Substitutions in a nanobody against a bacterial DUF5615 domain-containing protein

Target, a DUF5615 domain-containing protein: MSVHVLVDMNLTPNWVGYFATHGIDSTHWSTVGDPAAPDTELMEWARINHAAIFTYDLDFGTALALTGAAGPSVIQLRGRDVLPSQAGSTVVKVLQKYAAEIEAGALVVIDETRLRVRILPLGD

Starting nanobody (both chains numbered sequentially, not by an antibody scheme): EVQLVESGGGLVQAGGSLRLSCVASGITFGDGYIAWYRQPPGNERDWVATIDRDETEYADSVKGRFTVSRDNAKNTLYLQMNSLEPEDTATYYCWDTKNKIWGQGTLVTVSS

Modelled complex:
């Protein structure tokens, strides 16, 4: 997988080590930015660095929808299980399966409760 | 109105122990994702420990020495720090990811 993953503050930094063991390049926001930064700063960093945002927060998806923006891609985890030990295999499988869509610009919603993945291509 | 307040910091000799508390007001921690971070003098904030429901995670530098727990009846997060080393000297902060708020911090100084 060639797209870099930016892990939001609402997910554990341990995701970075977990992703690395699966060949996925990632950075946790706490290591590169202000942990109190607004979502717009994370989105700008992701856009500049060609990264997809991995987050539990619904606000990134809403921001993309309201602006019609083509990116950054957002991988949104929905459900109660947010740790690599709980959701890691599912998240990695989704990232690997939909890598092309994520590289092209997508909102990817992983719904753990309904065991569904939704892919919403972003605008041009 | 929403506030996190850390306490329990102080001066301790190397090898000693401290127990930090983080009390929330205006919100309820519940089973949610909450973390401890620390900021050594002149450095950035580093992740220390996470608790989500009954699962815990620790930075490698503190594994086996630090234990995070919570008491939902008191709306309080704890960090038990054992076998303290001078490198553990830092201001310790709790972080509530749901509300995106930091506490004000409590200073821990470990002397040799």
């Amino acid at each position: 997988m060639s797209v870099h993953v930016l892990v939001d503050m609402n997910l554990t930094p341990n995701w970075v080590g977990y992703f690395a063991t699966h060949g996925i390049d990632s950075t946790h926001w706490s290591t590169v930015g202000d942990p109190a930064a607004p979502d717009t700063e994370l989105m700008e960093w992701a856009r500049i660095n060609h990264a997809a945002i991995f987050t539990y927060d619904l606000d990134f998806g809403t921001a993309l929808a309201l602006t019609g923006a083509a990116g950054p891609s957002v991988i949104q985890l929905r459900g109660r299980d947010v740790l690599p030990s709980q959701a890691g295999s599912t998240v990695v499988k989704v990232l690997q399966k939909y890598a092309a869509e994520i590289e092209a610009g997508a909102l990817v919603v992983i719904d753990e409760t309904r065991l569904r993945v939704r892919i919403l291509p972003l605008g041009d | 109105e929403v506030q996190l307040v850390e306490s329990g910091g102080g001066l301790v000799q190397a090898g000693g122990s401290l127990r930090l508390s983080c009390v929330a007001s205006g919100i309820t921690f519940g089973d949610g994702y909450i973390a401890w971070y620390r900021q050594p003098p002149g450095n950035e904030r580093d992740w220390v420990a996470t608790i989500d429901r009954d699962e815990t995670e620790y930075a490698d530098s503190v594994k086996g020495r630090f234990t995070v727990s919570r008491d939902n009846a008191k709306n309080t997060l704890y960090l038990q720090m054992n076998s303290l080393e001078p490198e553990d000297t830092a201001t310790y902060y709790c972080w509530d990811t749901k509300n995106k708020i930091w506490g004000q911090g409590t200073l821990v100084t470990v002397s040799s």

Every structure and every change in binding described here is a prediction, not a measurement.

1. What does R53->I do in the binder's CDR2? Result: The variant underperforms in silico, and the starting design remains the reference. Binder R53 lies against the like-charged target R80 but also forms a salt bridge with target D81. Isoleucine can supply neither the repulsion nor the bridge, and the variant has no reliable pose to show what matters.

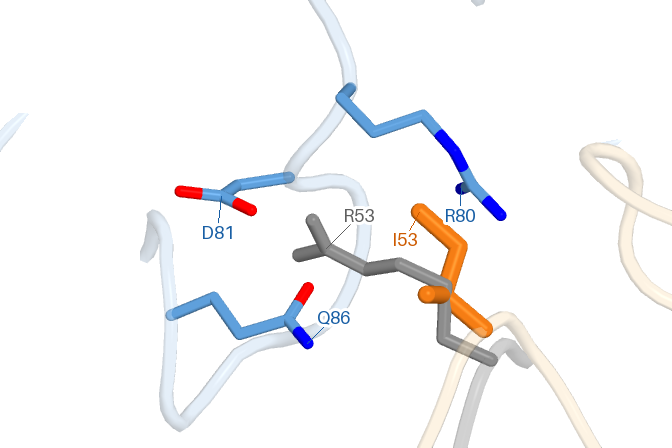
R53->I laid onto the earlier design's pose, with the old side chain gray, the new one orange and target R80, D81 and Q86 blue. In every panel, a dashed line is a polar contact in that particular model; only those that persist from model to model count as bonds in the text.

2. What if a CDR2 acid is shortened by E57->D? Result: The predicted effect is positive, and this variant becomes the reference. Binder D57 keeps the hydrogen bonds to target T12 and N14 and adds packing against target L83. The pose shifts, bonding the binder's Y58 backbone to target N14 and binder R53 to target Y56, while the links to target D81 and S85 are lost. The shorter side chain may draw this edge of the binder closer.

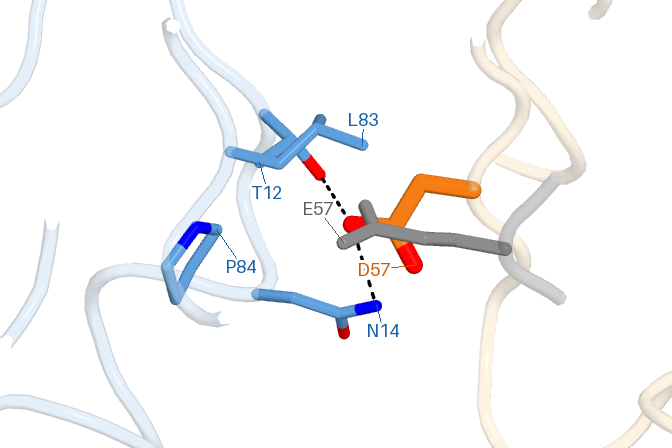
E57->D with target T12, N14, L83 and P84.

3. How does R53->S + E55->L fare in CDR2? Result: It underperforms the reference in silico and is dropped. Binder R53 hydrogen-bonds to target Y56, while binder E55 rests against target L83 and bonds to target Q86. Serine has little reach and leucine's side chain cannot hydrogen-bond, but the variant's placement is uncertain, and neither substitution can be singled out.

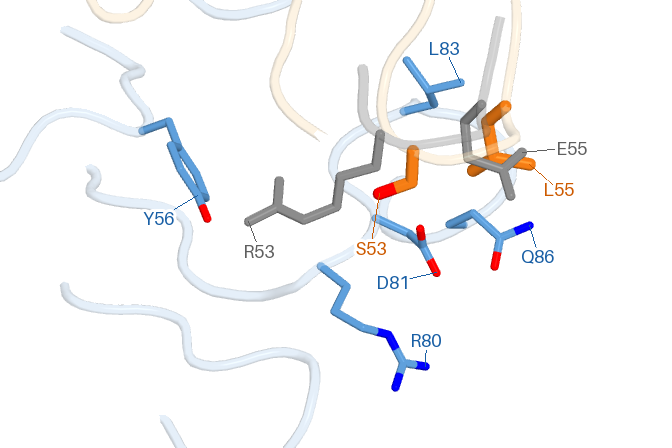
R53->S + E55->L with target Y56, R80, D81, L83 and Q86.

4. What follows from D57->R + Y58->E, also in CDR2? Result: The predicted effect is strongly negative, so the reference stands. Binder D57 bonds to target T12 and N14, and binder Y58 bonds to that same N14 through its backbone. No dependable pose emerges. A long cation probably fits poorly where a short acid sat, though losing the tyrosine may also contribute.

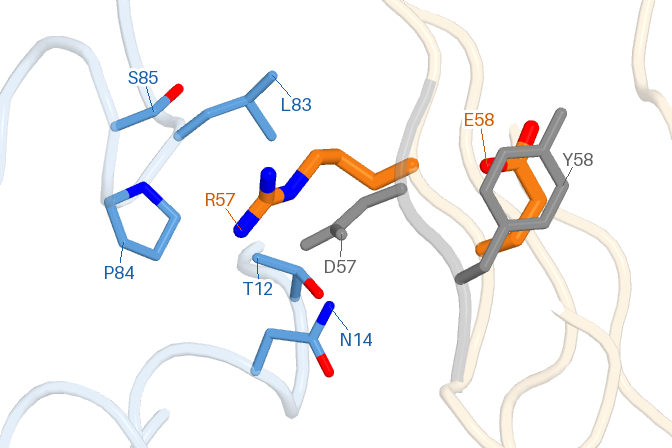
D57->R + Y58->E with target T12, N14, L83, P84 and S85.

5. What about D57->L alone? Result: This variant underperforms in silico and is set aside. Leucine branches much as aspartate does, but it has no side-chain oxygens to accept hydrogen bonds from target T12 and N14. That is a plausible cause, although the complex cannot be modelled with confidence.

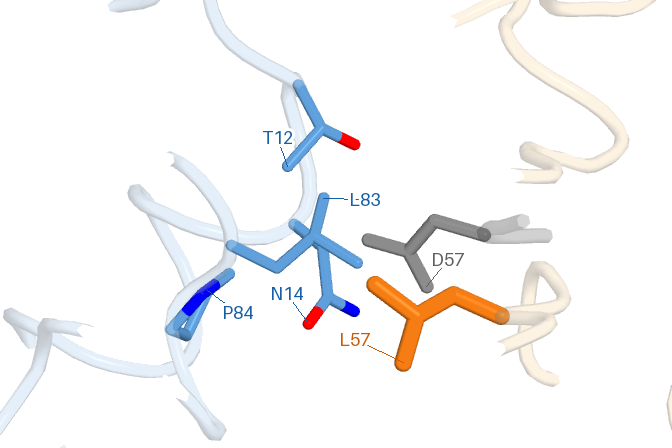
D57->L with target T12, N14, L83 and P84.

6. What happens with D52->H in CDR2? Result: The variant outperforms the reference by a wide margin in silico and replaces it. Binder D52 only grazes target V82, whereas histidine packs against both target Y56 and V82. A ring seems to suit this aromatic and aliphatic patch better than a small charged group, even though binder R53 gives up its hydrogen bond to target Y56.

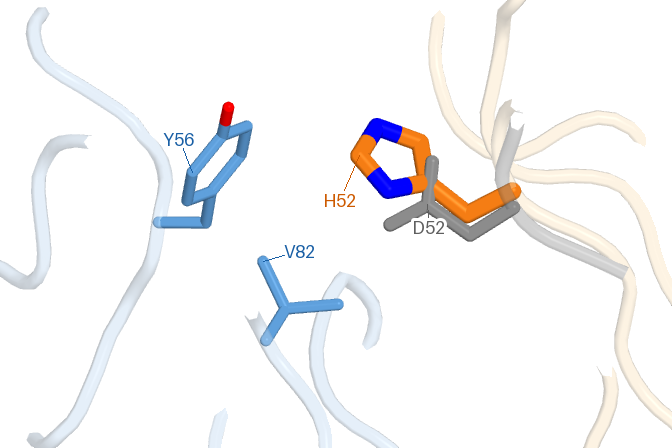
D52->H with target Y56 and V82.

7. How does D57->N + K100->Y, spanning CDR2 and CDR3, compare? Result: Its predicted effect is strongly negative, and neither substitution is kept. Binder K100 lies on target A36, bonds to the target A37 backbone and forms a salt bridge with target D39. The pair removes both that positive charge and the negative charge facing target T12 and N14. Either loss could matter, and there is no trustworthy pose to inspect.

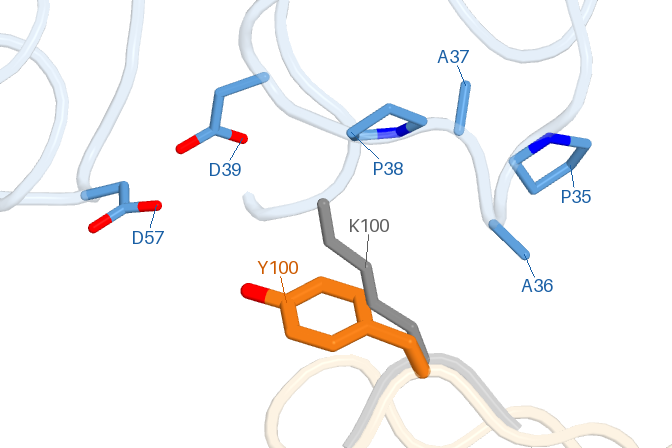
K100->Y laid onto the earlier design's pose, with target P35, A36, A37, P38, D39 and D57.

8. What does T97->Y do in CDR3? Result: It underperforms heavily in silico, so T97 stays. Binder T97 packs against target N10. Tyrosine touches target M9 as well and hydrogen-bonds to the target's D8, N10 and D57, while binder K100 loses its bond to the target A37 backbone. The contacts look richer overall and do not explain so large a setback.

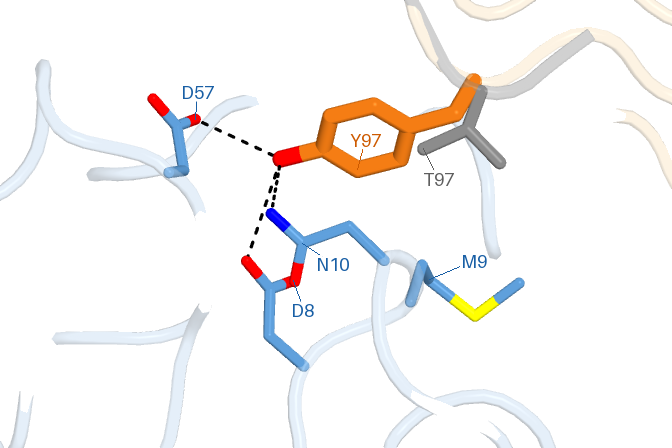
T97->Y with target D8, M9, N10 and D57.

9. What comes of R53->L + D54->E in CDR2? Result: The predicted effect is positive, and both substitutions enter the reference. Binder L53 still packs against target R80, losing a hydrogen bond to its backbone but no longer placing a positive charge beside it. Binder E54 just brushes target R80, where D54 had no stable contact. Binder E55 gains packing on target V82 and Q86, while binder Y33 loses its bond to the target T12 backbone. Relief of repulsion may help, but this variant cannot separate the two substitutions.

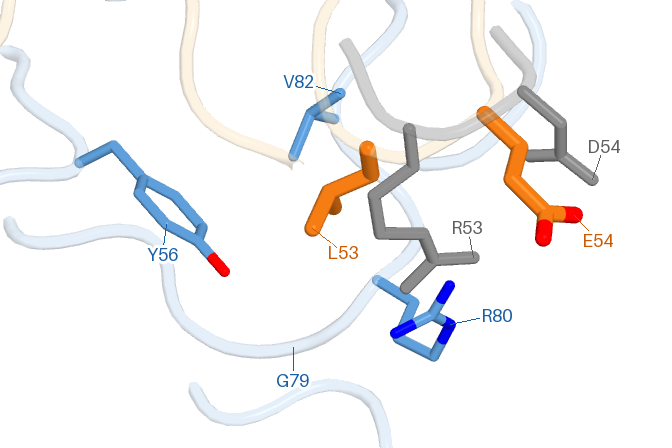
R53->L + D54->E with target Y56, G79, R80 and V82.

10. What if that position turns polar through L53->N? Result: The variant underperforms in silico, and leucine is retained. Asparagine hardly reaches target R80. Binder E55 also trades its packing on target V82 and Q86 for a bond to the V82 backbone and a position near the like-charged target D81. The cost may therefore extend beyond the substituted residue.

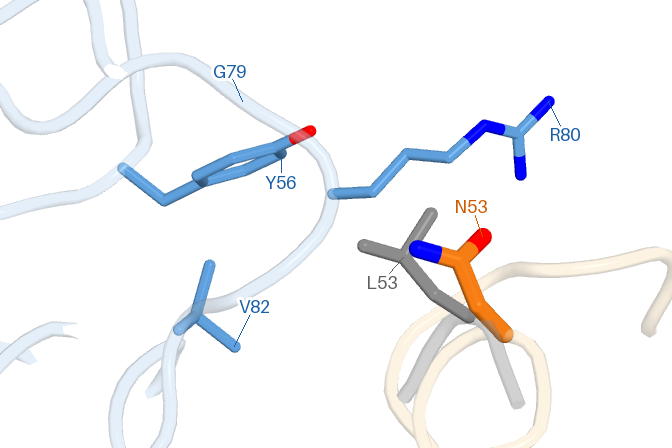
L53->N with target Y56, G79, R80 and V82.

11. What happens when two CDR2 acids become amides in E54->Q + D57->N? Result: The predicted effect is large and negative, leaving the reference unchanged. Binder E54 has only a glancing contact with target R80, whereas binder D57 bonds to target T12 and N14. The variant finds no convincing pose. D57->N is the likelier cause, since it also appears in variant 7, but it is not tested alone.

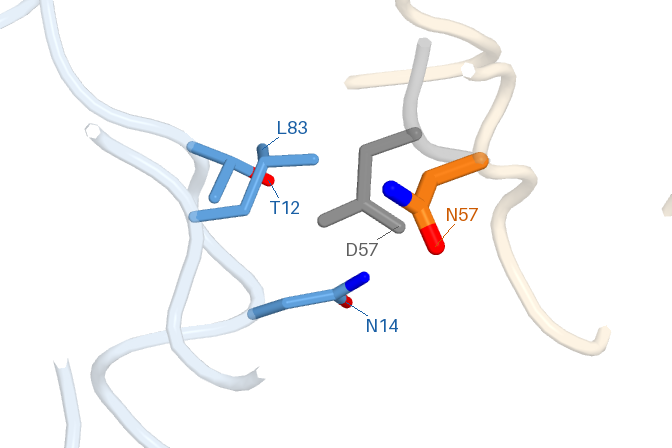
D57->N with target T12, N14 and L83.

12. How does L53->T fare? Result: It underperforms in silico and is not carried forward. Like asparagine, threonine only skims target R80, and binder E55 again loses its packing on target V82 and sits near target D81. Leucine's reach and shape may matter as well as its hydrophobicity, because isoleucine, which branches near the backbone as threonine does, also underperforms, albeit in the starting design.

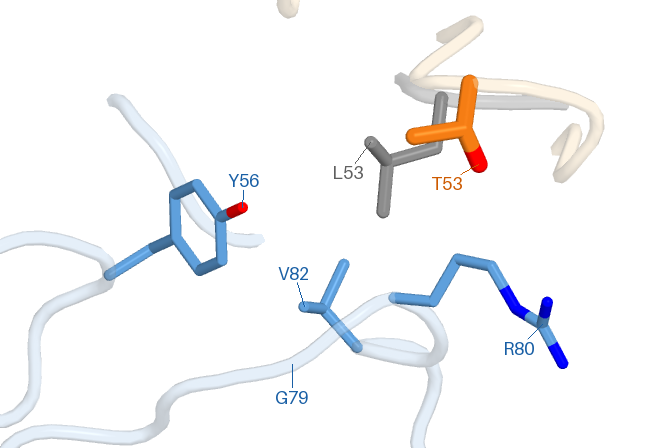
L53->T with target Y56, G79, R80 and V82.

13. What does removing a side chain with E54->G do? Result: The predicted effect is about neutral, and the reference keeps E54. The faint contact with target R80 disappears, while binder L53 gains packing against target Y56. The glutamate appears to contribute little, which indirectly points to leucine as the useful part of variant 9.

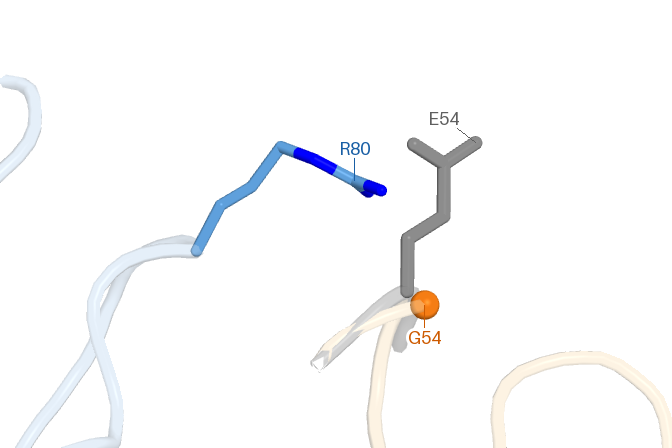
E54->G with target R80.

14. What is the effect of Y33->R in CDR1? Result: The variant greatly underperforms in silico and is discarded. Binder Y33 lies along target M9, N10, L11 and T12. Arginine contacts only N10 of these, adding a bond to its backbone, and binder H52 and E55 both lose their packing on target V82. A flexible charged chain seems a poor replacement for a broad ring here.

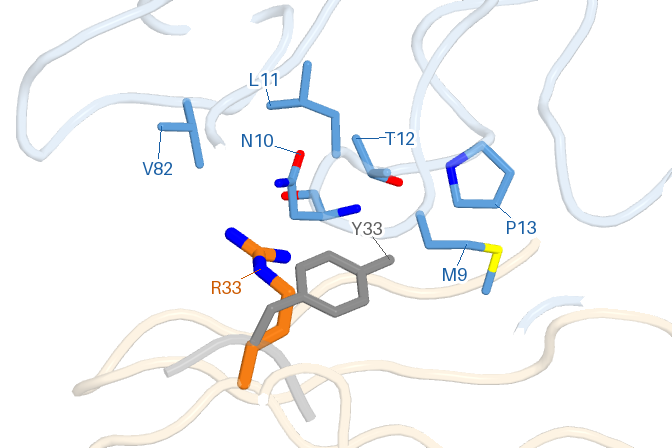
Y33->R with target M9, N10, L11, T12, P13 and V82.

15. How does T97->Y + N99->H in CDR3 compare? Result: The predicted effect is strongly negative, and the reference holds. Binder Y97 packs on target M9 and N10, as T97 does, and adds hydrogen bonds to the target's D8 and D57. Binder position 99 makes no lasting contact before or after. The likeness to variant 8 implicates tyrosine, though again the contacts give no clear reason.

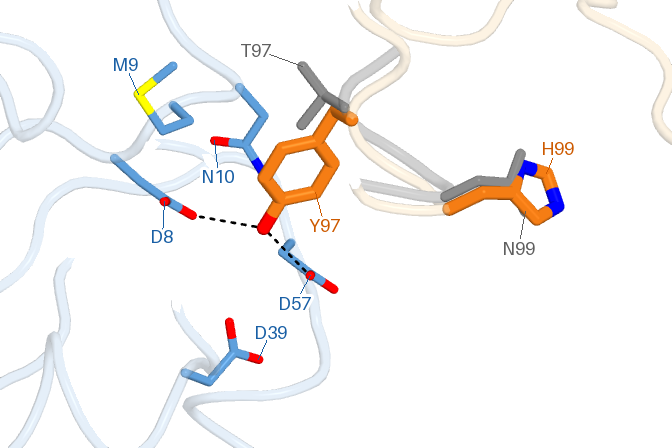
T97->Y + N99->H with target D8, M9, N10, D39 and D57.

16. What about Y33->V in CDR1? Result: Valine underperforms tyrosine in silico, so Y33 remains. Binder V33 touches target Y56 instead of the target stretch from M9 to T12. Binder W47 and T50 pick up target T12, but binder T97 loses target M9. A small hydrophobic side chain apparently cannot cover the surface that the ring does.

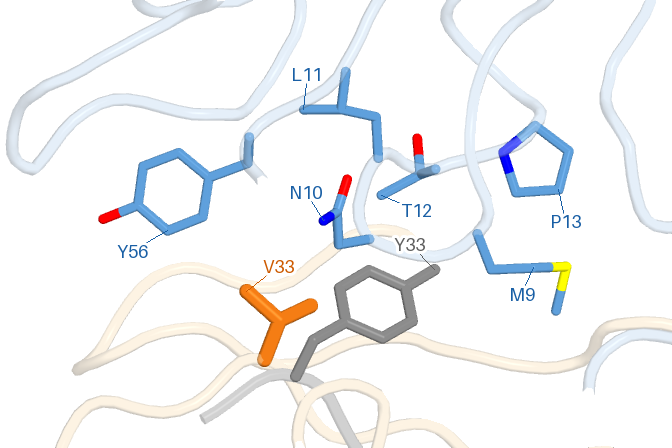
Y33->V with target M9, N10, L11, T12, P13 and Y56.

17. What does D57->Q do in CDR2? Result: The predicted effect is sharply negative, and aspartate stays. Glutamine could in principle hydrogen-bond to target T12 and N14 as binder D57 does, yet the variant cannot be placed reliably. Taken with the other residues tried here, this suggests that both short length and negative charge count.

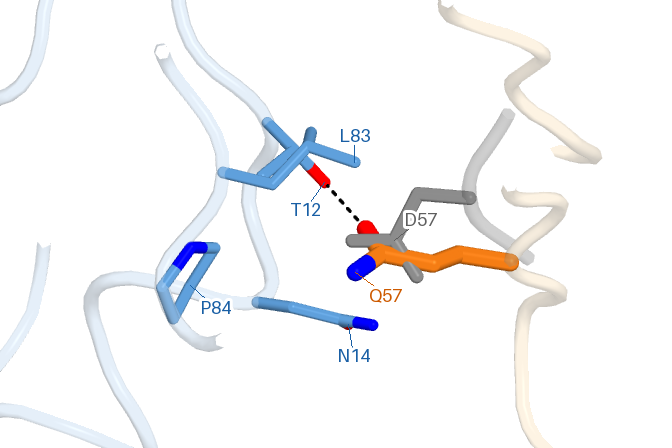
D57->Q with target T12, N14, L83 and P84.

18. What follows from H52->E in CDR2? Result: The variant underperforms by a wide margin in silico, and H52 is kept. The ring that packs on target Y56 and V82 is gone, and the pose is left unresolved. Both acids tried here trail histidine, consistent with a patch that prefers a ring to a carboxylate.

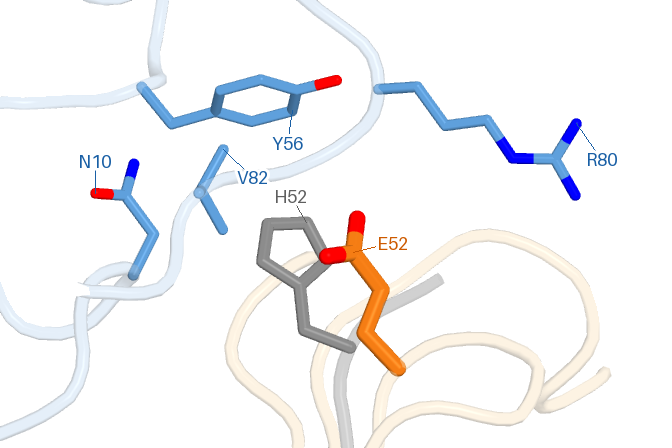
H52->E with target N10, Y56, R80 and V82.

The best design overall is variant 9, which carries D52->H + R53->L + D54->E + E57->D, all in CDR2. It far outperforms the start in silico, and its interface is predicted with confidence.

Final sequence: EVQLVESGGGLVQAGGSLRLSCVASGITFGDGYIAWYRQPPGNERDWVATIHLEETDYADSVKGRFTVSRDNAKNTLYLQMNSLEPEDTATYYCWDTKNKIWGQGTLVTVSS

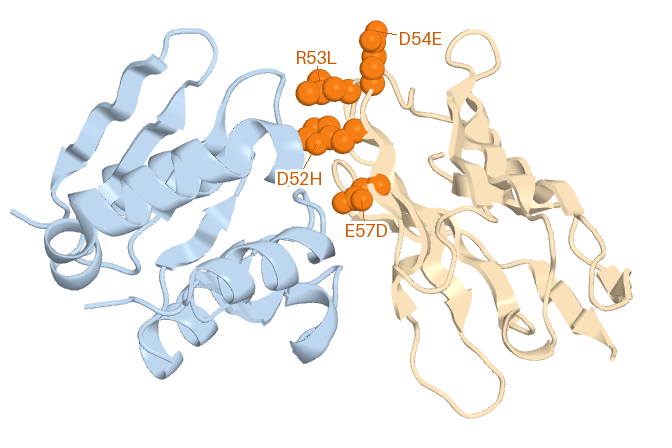
The whole final complex, with the target pale blue, the binder pale orange and the side chains that differ from the start as orange spheres.

Against this target, the predictions favor a binder with a short acid, D57, hydrogen-bonded to target T12 and N14, and a ring, H52, against target Y56 and V82. They also favor leucine at binder position 53 beside target R80, and the broad aromatic face of binder Y33 across target M9 to T12. Binder position 54 tolerates either glutamate or glycine.

Around these, the modelled interface places binder E55 on target V82, L83 and Q86, and pairs binder K100 with target D39, though neither is substituted alone. The small binder T97 sits against target M9 and N10. The binder's untested W47, W95 and W102 add packing around target P13, M9 and P35.

The predictions disfavor longer or uncharged residues at binder position 57, acids at 52, small polar residues at 53, and arginine or valine at 33. They also disfavor tyrosine at 97, despite its extra hydrogen bonds.